The starting design is a 92-residue minibinder that lays its first strand alongside a strand of its target, a YdhG-like domain-containing protein, and rests two helices on the neighbouring surface. All structures and binding effects here are computed, not measured in a lab.

Target: MFTKKGDAAVLAKLRAMPAPYDGIGERLHAIIRENAPGLEPVVRWGLPFYVGGGEDVCYIKPGDTYVAFGFGETVNPAFEEGASMHPIVWNVTALDAETEARIAALVAKAVA

Starting binder: QKLMPMTLKISDGGNKFEISFGGSKLTVDKKGDTLTVKDKDGKEAKVSASELKGKSSEELFKIAEKVLKQIPDQADFFPAFLYVLKFIQRNQ

Here is the predicted structure of the unmutated complex.
Amino acid sequence: MFTKKGDAAVLAKLRAMPAPYDGIGERLHAIIRENAPGLEPVVRWGLPFYVGGGEDVCYIKPGDTYVAFGFGETVNPAFEEGASMHPIVWNVTALDAETEARIAALVAKAVA
Amino acid sequence: QKLMPMTLKISDGGNKFEISFGGSKLTVDKKGDTLTVKDKDGKEAKVSASELKGKSSEELFKIAEKVLKQIPDQADFFPAFLYVLKFIQRNQ
């Protein structure tokens, strides 16, 4: 089983994306680290994961058309009790202050 | 849109799962032990619900890979499909 831990391993994967997705990936990594510093960054199956309490809390799936970002099924902050429908993956094509704030709030909620 | 969500709809008492993104979808329909995975065009693959029991995240990843190879051009749904498999595993 080939798991690589740490910021450098995750950043190497994110920086391999073509522009502008390399920058989007690096910014998502920074947002996750800033808002959930207790999660361990790891690369598993070629994907950045952020692990806490033995669970995959969130992940980034590298891409060349968008960057996918999502949460583990037990900690999804977008889940609402009683709802029959909820978001589970966000496909990110660009970031601005508003979208970064939304992602930061979701990350903080997932680890709260 | 800068953040484009994939949404999951769960219906039929927890036996039907529909993942939607844009004009496309992937459904998982649980009937007894059989999970039938279909794309928007009706191409399908089957997997046993009992096969998911006791499987690690890595093993579920491999199962999801094997299933989605049978329904080509569904790579964008992979993270959402894995989410659904983990959900089904946990709730049985």

Binder residues 2 to 10 make backbone hydrogen bonds along the target from Thr93 to Ser84. The binder's first helix sits against target Trp45, while its second reaches target Tyr59, Tyr66, Glu73 and Ile88. This is the first baseline, and each design below mutates the best one so far.

## Design 1: K2E and L3I

This variant's predicted grip on the target is looser than before. In the binder's N-terminal loop, Lys2 forms a salt bridge with target Asp96, whereas Glu2 puts a like charge there. Next door, Ile3 keeps leucine's contact with target Trp90 but loses Val92 and Arg102. Repulsion is a plausible cause, though the two mutations aren't separated.

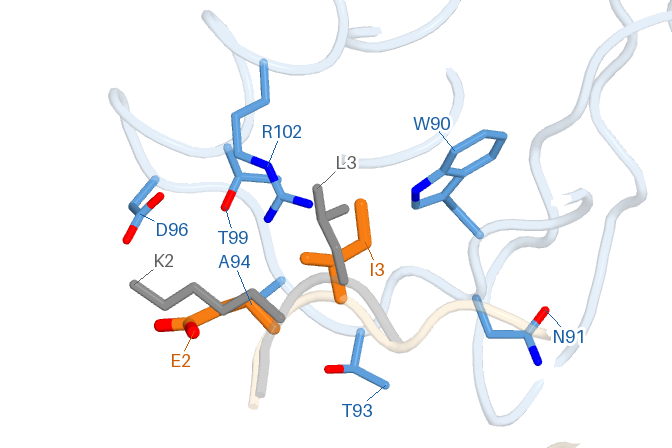
K2E and L3I, with old side chains in gray, new ones in orange and target residues, including Trp90 and Asp96, in blue. The close-ups each come from a single predicted structure, whose polar contacts are dashed; some don't hold up in repeat predictions, and the text doesn't count them.

## Design 2: M4R and D76I

Per the model, this pair probably lowers affinity sharply. On the binder's first strand, Arg4 keeps the backbone bond to target Asn91 but loses methionine's packing against it. On the second helix, Ile76 touches target Tyr66 without aspartate's hydrogen bond. Either loss could matter.

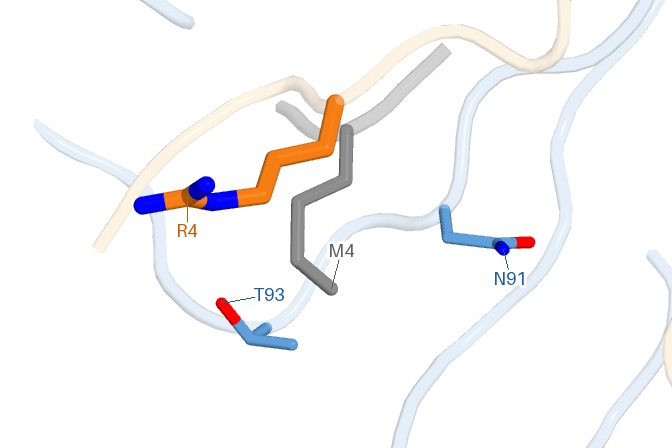
M4R beside target Asn91 and Thr93.

## Design 3: M4Q and F21D

Carrying these mutations, the binder is predicted to interact far more weakly than the baseline. Gln4 holds target Asn91 only through the backbone. Phe21, on the binder's second strand, rests against target Tyr66 and Asn91, but Asp21 finds no lasting partner. Stripping nonpolar cover from this patch may be the cost.

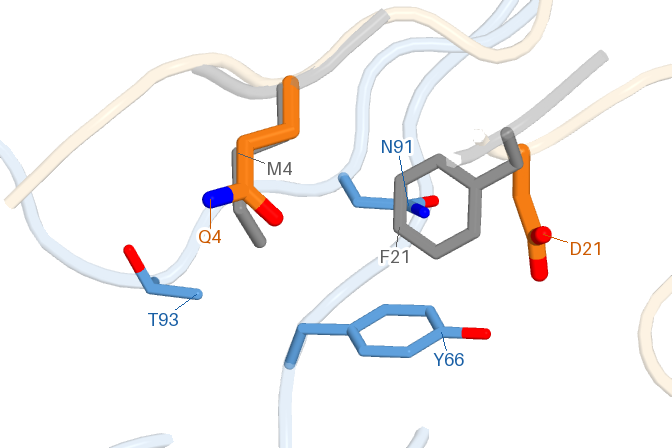
M4Q and F21D near target Tyr66, Asn91 and Thr93.

## Design 4: P5A and E58M

Computed affinity stays about level, so the baseline stands. In the first strand, Ala5 only grazes target Pro87, Val89 and Trp90, as proline does. In the first helix, Met58 keeps glutamate's contact with target Trp45 and adds Phe2, while some packing near the binder's N-terminus slips.

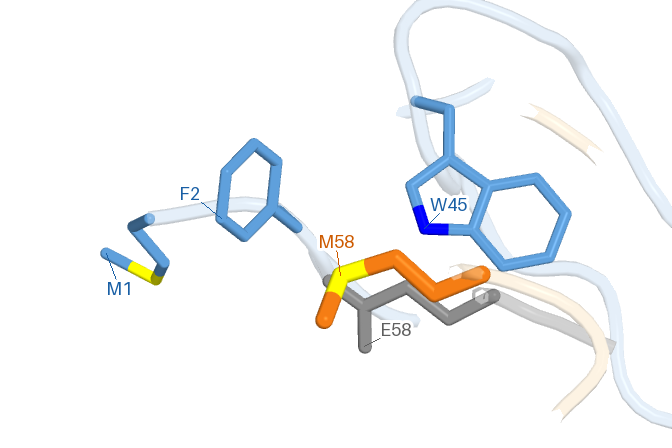
E58M with target Met1, Phe2 and Trp45.

## Design 5: K2N and F87R

The modelled grip is tighter, and this design becomes the baseline. Asn2 trades lysine's salt bridge for hydrogen bonds to target Asp96 and Thr99. On the second helix, Phe87 hardly reaches target Glu73, whereas Arg87 lies against it and forms a salt bridge. Both look like good polar matches, and neither can take the credit alone.

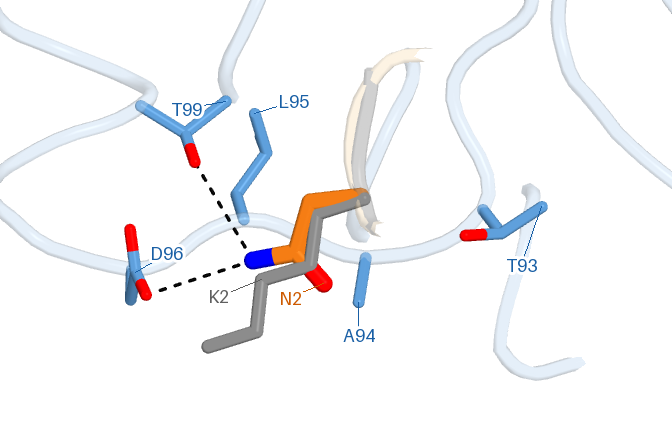
K2N near target Thr93, Asp96 and Thr99.

## Design 6: N2W

The model suggests that N2W greatly lowers affinity. Trp2 keeps the backbone bond to target Thr93 and leans on Ala94 and Asp96, but asparagine's hydrogen bonds to Asp96 and Thr99 disappear. Bulk seems a poor substitute for a polar partner here.

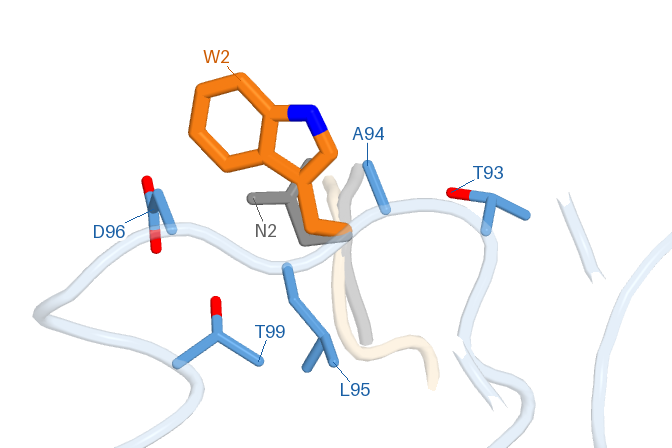
N2W near target Ala94, Asp96 and Thr99.

## Design 7: N2D and M6A

With this pair, the predicted interaction is much weaker than the baseline's. Asp2 has nearly asparagine's shape but lacks its amide donor, losing the hydrogen bonds to target Asp96 and Thr99 and placing a negative charge beside the former. Ala6 retains the strand's backbone bonds to target Ile88 and Val89. Repulsion would fit with K2E, though shortening Met6 may contribute.

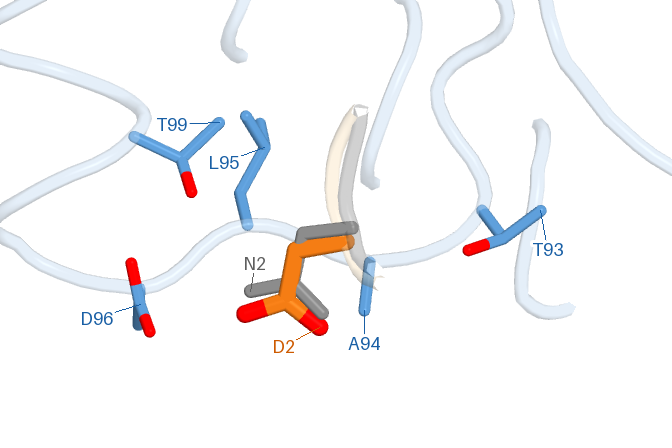
N2D alongside target Ala94, Asp96 and Thr99.

## Design 8: K9R

For K9R, predicted affinity is roughly level with the baseline, and lysine stays. Binder Lys9, in the first strand, rests on target Met85, while Arg9 only brushes Ser84 and Met85. Loosening that contact appears to cost little.

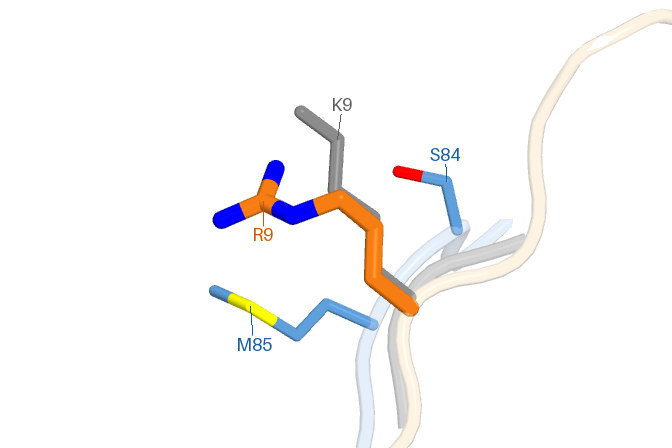
K9R beside target Ser84 and Met85.

## Design 9: F61E

The F61E variant's computed grip is far looser. Phe61, in the first helix, packs against target Trp45. Glu61 still touches that ring, hydrogen-bonds to it and makes a salt bridge with target Arg44, but it also sits near target Asp56. The new bonds probably fail to repay the repulsion and the loss of a ring against tryptophan.

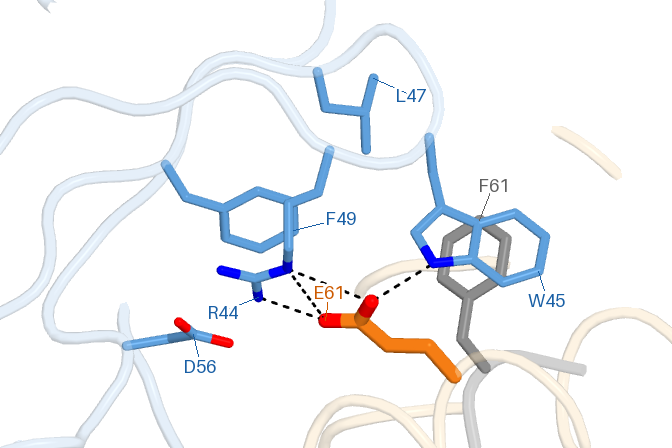
F61E among target Arg44, Trp45 and Asp56.

## Design 10: K9D and R90K

According to the model, these mutations probably cut affinity heavily. Asp9 loses lysine's contact with target Met85. On the second helix, Lys90 preserves arginine's salt bridge to target Glu73 but no longer reaches Thr74. Since K9R also loosens the Met85 contact at no evident cost, the charge reversal or the loss of Arg90 seems a likelier cause.

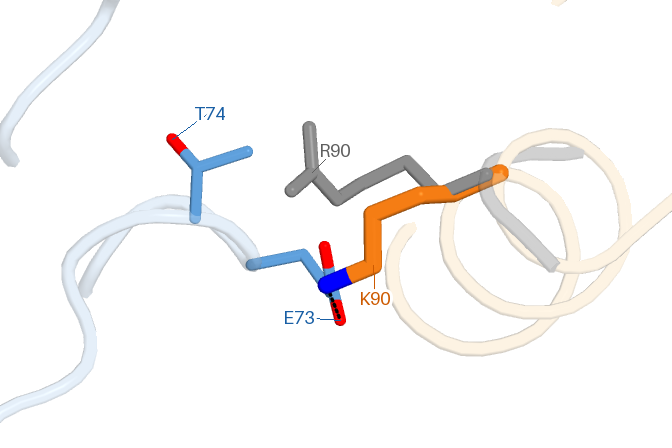
R90K with target Glu73 and Thr74.

## Design 11: K9R and S57D

The modelled interaction roughly matches the baseline's, and neither mutation is kept. This time Arg9 stays against target Met85. In the first helix, Ser57 only skims target Trp45 and Asp56, and Asp57 brings a like charge near the latter. The position may be too peripheral for that to matter much.

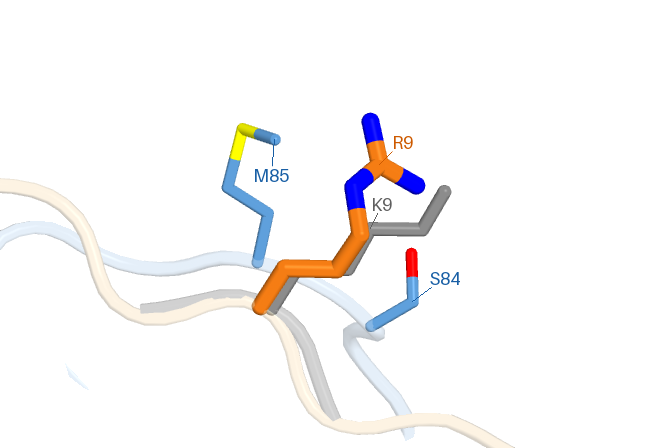
K9R next to target Ser84 and Met85.

## Design 12: F21W

Predicted affinity falls steeply with F21W. Trp21 meets target Tyr66 and Asn91 just as phenylalanine does, but binder Met4 loses its packing against target Asn91 and Thr93. The larger ring may disturb its neighbour, although the contacts don't fully explain so large a drop.

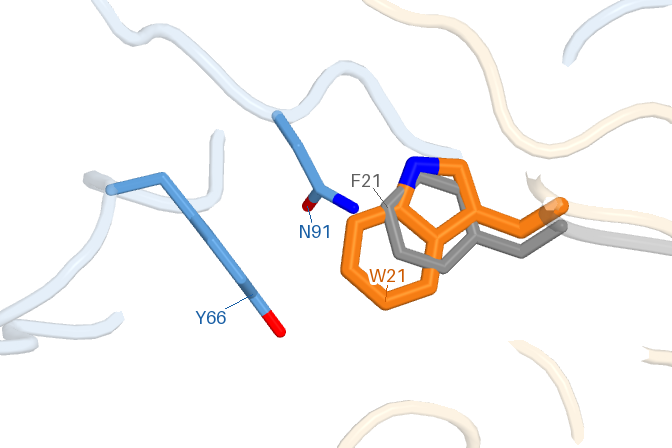
F21W with target Tyr66 and Asn91.

## Design 13: P5V

The P5V variant's predicted grip is tighter, making it the new baseline. Val5 settles against target Pro87, which proline only grazes. Valine also favors strand geometry, so it may steady the paired segment. That would fit with alanine, smaller and unbranched, bringing no gain alongside E58M.

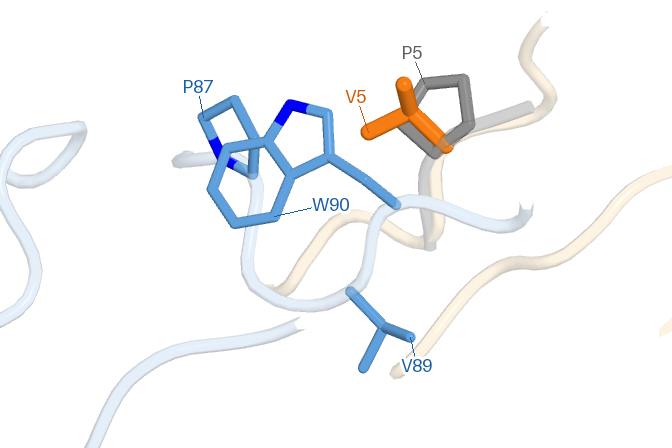
P5V near target Pro87, Val89 and Trp90.

## Design 14: E58L and Y83V

Per the model, this pair probably lowers affinity a great deal. Leu58 maintains contact with target Trp45. On the second helix, Tyr83 lies against target Glu73, Asn76 and Ile88 and hydrogen-bonds to Asn76 and His86, whereas Val83 reaches only Glu73. Losing tyrosine is the likelier cause, though it isn't isolated here.

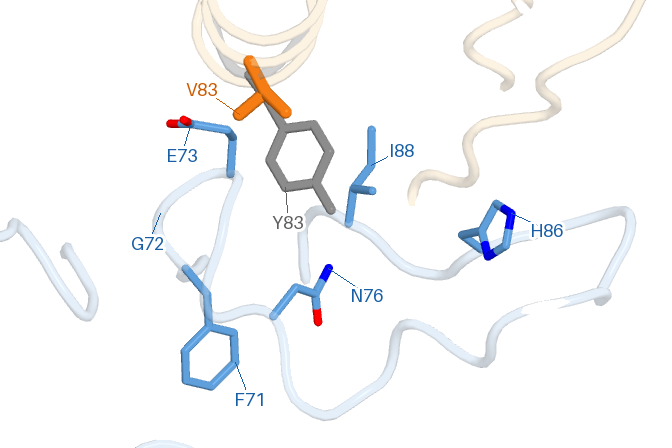
Y83V among target Glu73, Asn76, His86 and Ile88.

## Design 15: L8I and K9I

With both isoleucines in its first strand, the binder forms a far weaker computed interaction. Ile8 keeps leucine's contacts with target His86 and Ile88, and Ile9 still touches target Met85. Binder Tyr83 loses its hydrogen bond to target His86, which may contribute, but the contacts otherwise explain little.

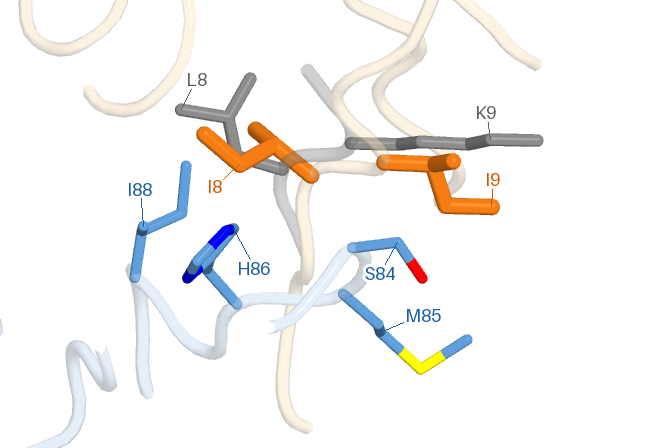
L8I and K9I along target Met85, His86 and Ile88.

## Design 16: L3I and P79L

Predicted affinity rises, and both mutations join the baseline. Ile3 stays on target Trp90 and Thr99 while exchanging Val92 for Ile103. In the second helix, Leu79 keeps proline's contacts with target Tyr59 and Lys61 and extends to Leu47, and binder Leu82 now meets target Trp45. Added nonpolar packing is a plausible reason. L3I also appears in the first design, predicted weaker, so its own contribution is unclear.

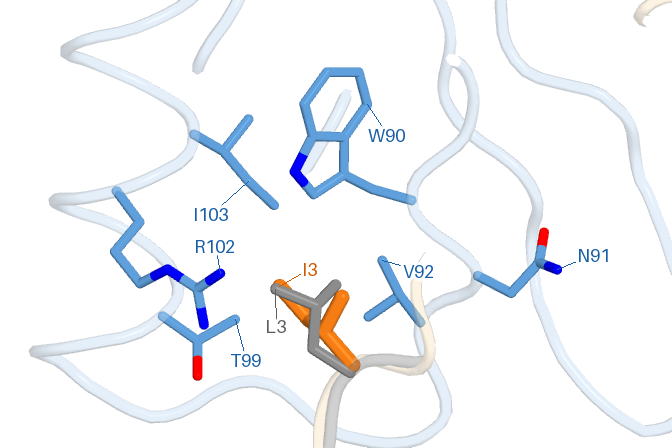
L3I among target Trp90, Val92, Thr99 and Ile103.

## Design 17: Y83S

The modelled grip loosens with Y83S. Serine has a hydroxyl too, but seems too short to use it here. The hydrogen bonds to target Asn76 and His86 vanish along with the ring's packing, leaving only a faint touch on target Glu73.

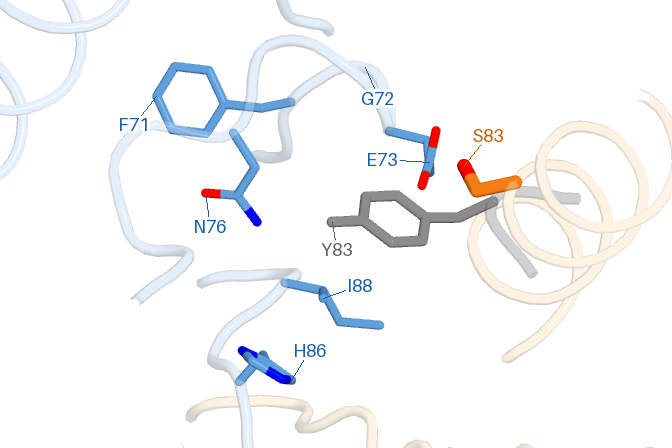
Y83S with target Glu73, Asn76, His86 and Ile88.

## Design 18: F61H and A80P

The model indicates that this pair probably leaves affinity about unchanged, so neither is kept. His61 lies against target Trp45 as phenylalanine does, suggesting another ring can serve. In the second helix, Pro80 meets target Ile88 more fully than alanine, while binder Met6 loses its packing there.

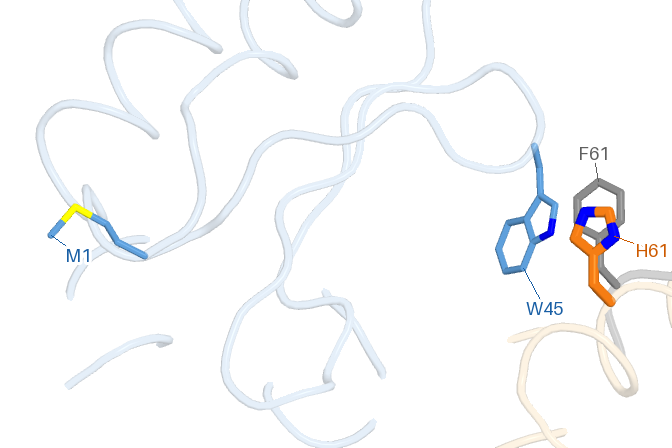
F61H beside target Met1 and Trp45.

## Design 19: K38T and F61H

Carrying these mutations, the binder roughly matches the baseline's predicted interaction, and the baseline stays. Position 38, on the binder's fourth strand, makes no lasting target contact as lysine or threonine. His61 again takes phenylalanine's place against target Trp45, supporting the idea that either ring suits it.

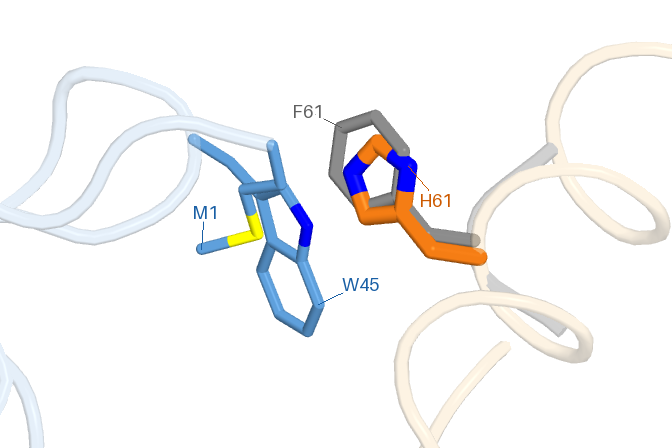
F61H with target Met1 and Trp45.

## The final design

The best overall is design 16, which carries K2N, L3I, P5V, P79L and F87R. It is predicted to bind far better than the start, with a confidently modelled interface.

Final binder: QNIMVMTLKISDGGNKFEISFGGSKLTVDKKGDTLTVKDKDGKEAKVSASELKGKSSEELFKIAEKVLKQIPDQADFFLAFLYVLKRIQRNQ

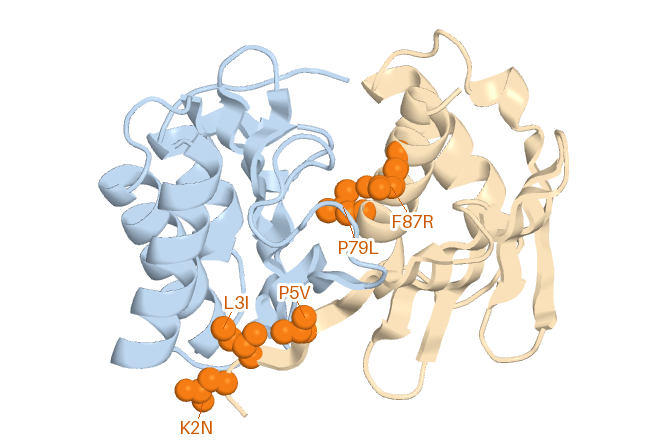
The whole final complex, with the target pale blue, the binder pale orange and side chains that differ from the start as orange spheres.

## What this target wants

The predictions favor a binder strand paired with target Ser84 to Thr93, with an aliphatic side chain at binder position 3 against target Trp90 and valine at 5 against target Pro87. Position 2 seems to need a polar partner for target Asp96, such as asparagine. Designs with an acid or tryptophan there fare worse. Binder Met4 and Phe21 cover target Tyr66 and Asn91, and every design replacing either loses predicted affinity.

On the helices, the predictions favor a ring at binder position 61 against target Trp45, with phenylalanine or histidine preferred to glutamate. Position 83 wants tyrosine's reach to target Asn76 and His86, so avoid shortening it. The best design also puts Leu79 against target Leu47, and Arg87 and Arg90 against target Glu73, though those three positions are only tested in double mutants. With the same caveat, the predictions favor keeping binder Met6, Leu8 and Asp76, and a long basic side chain at position 9.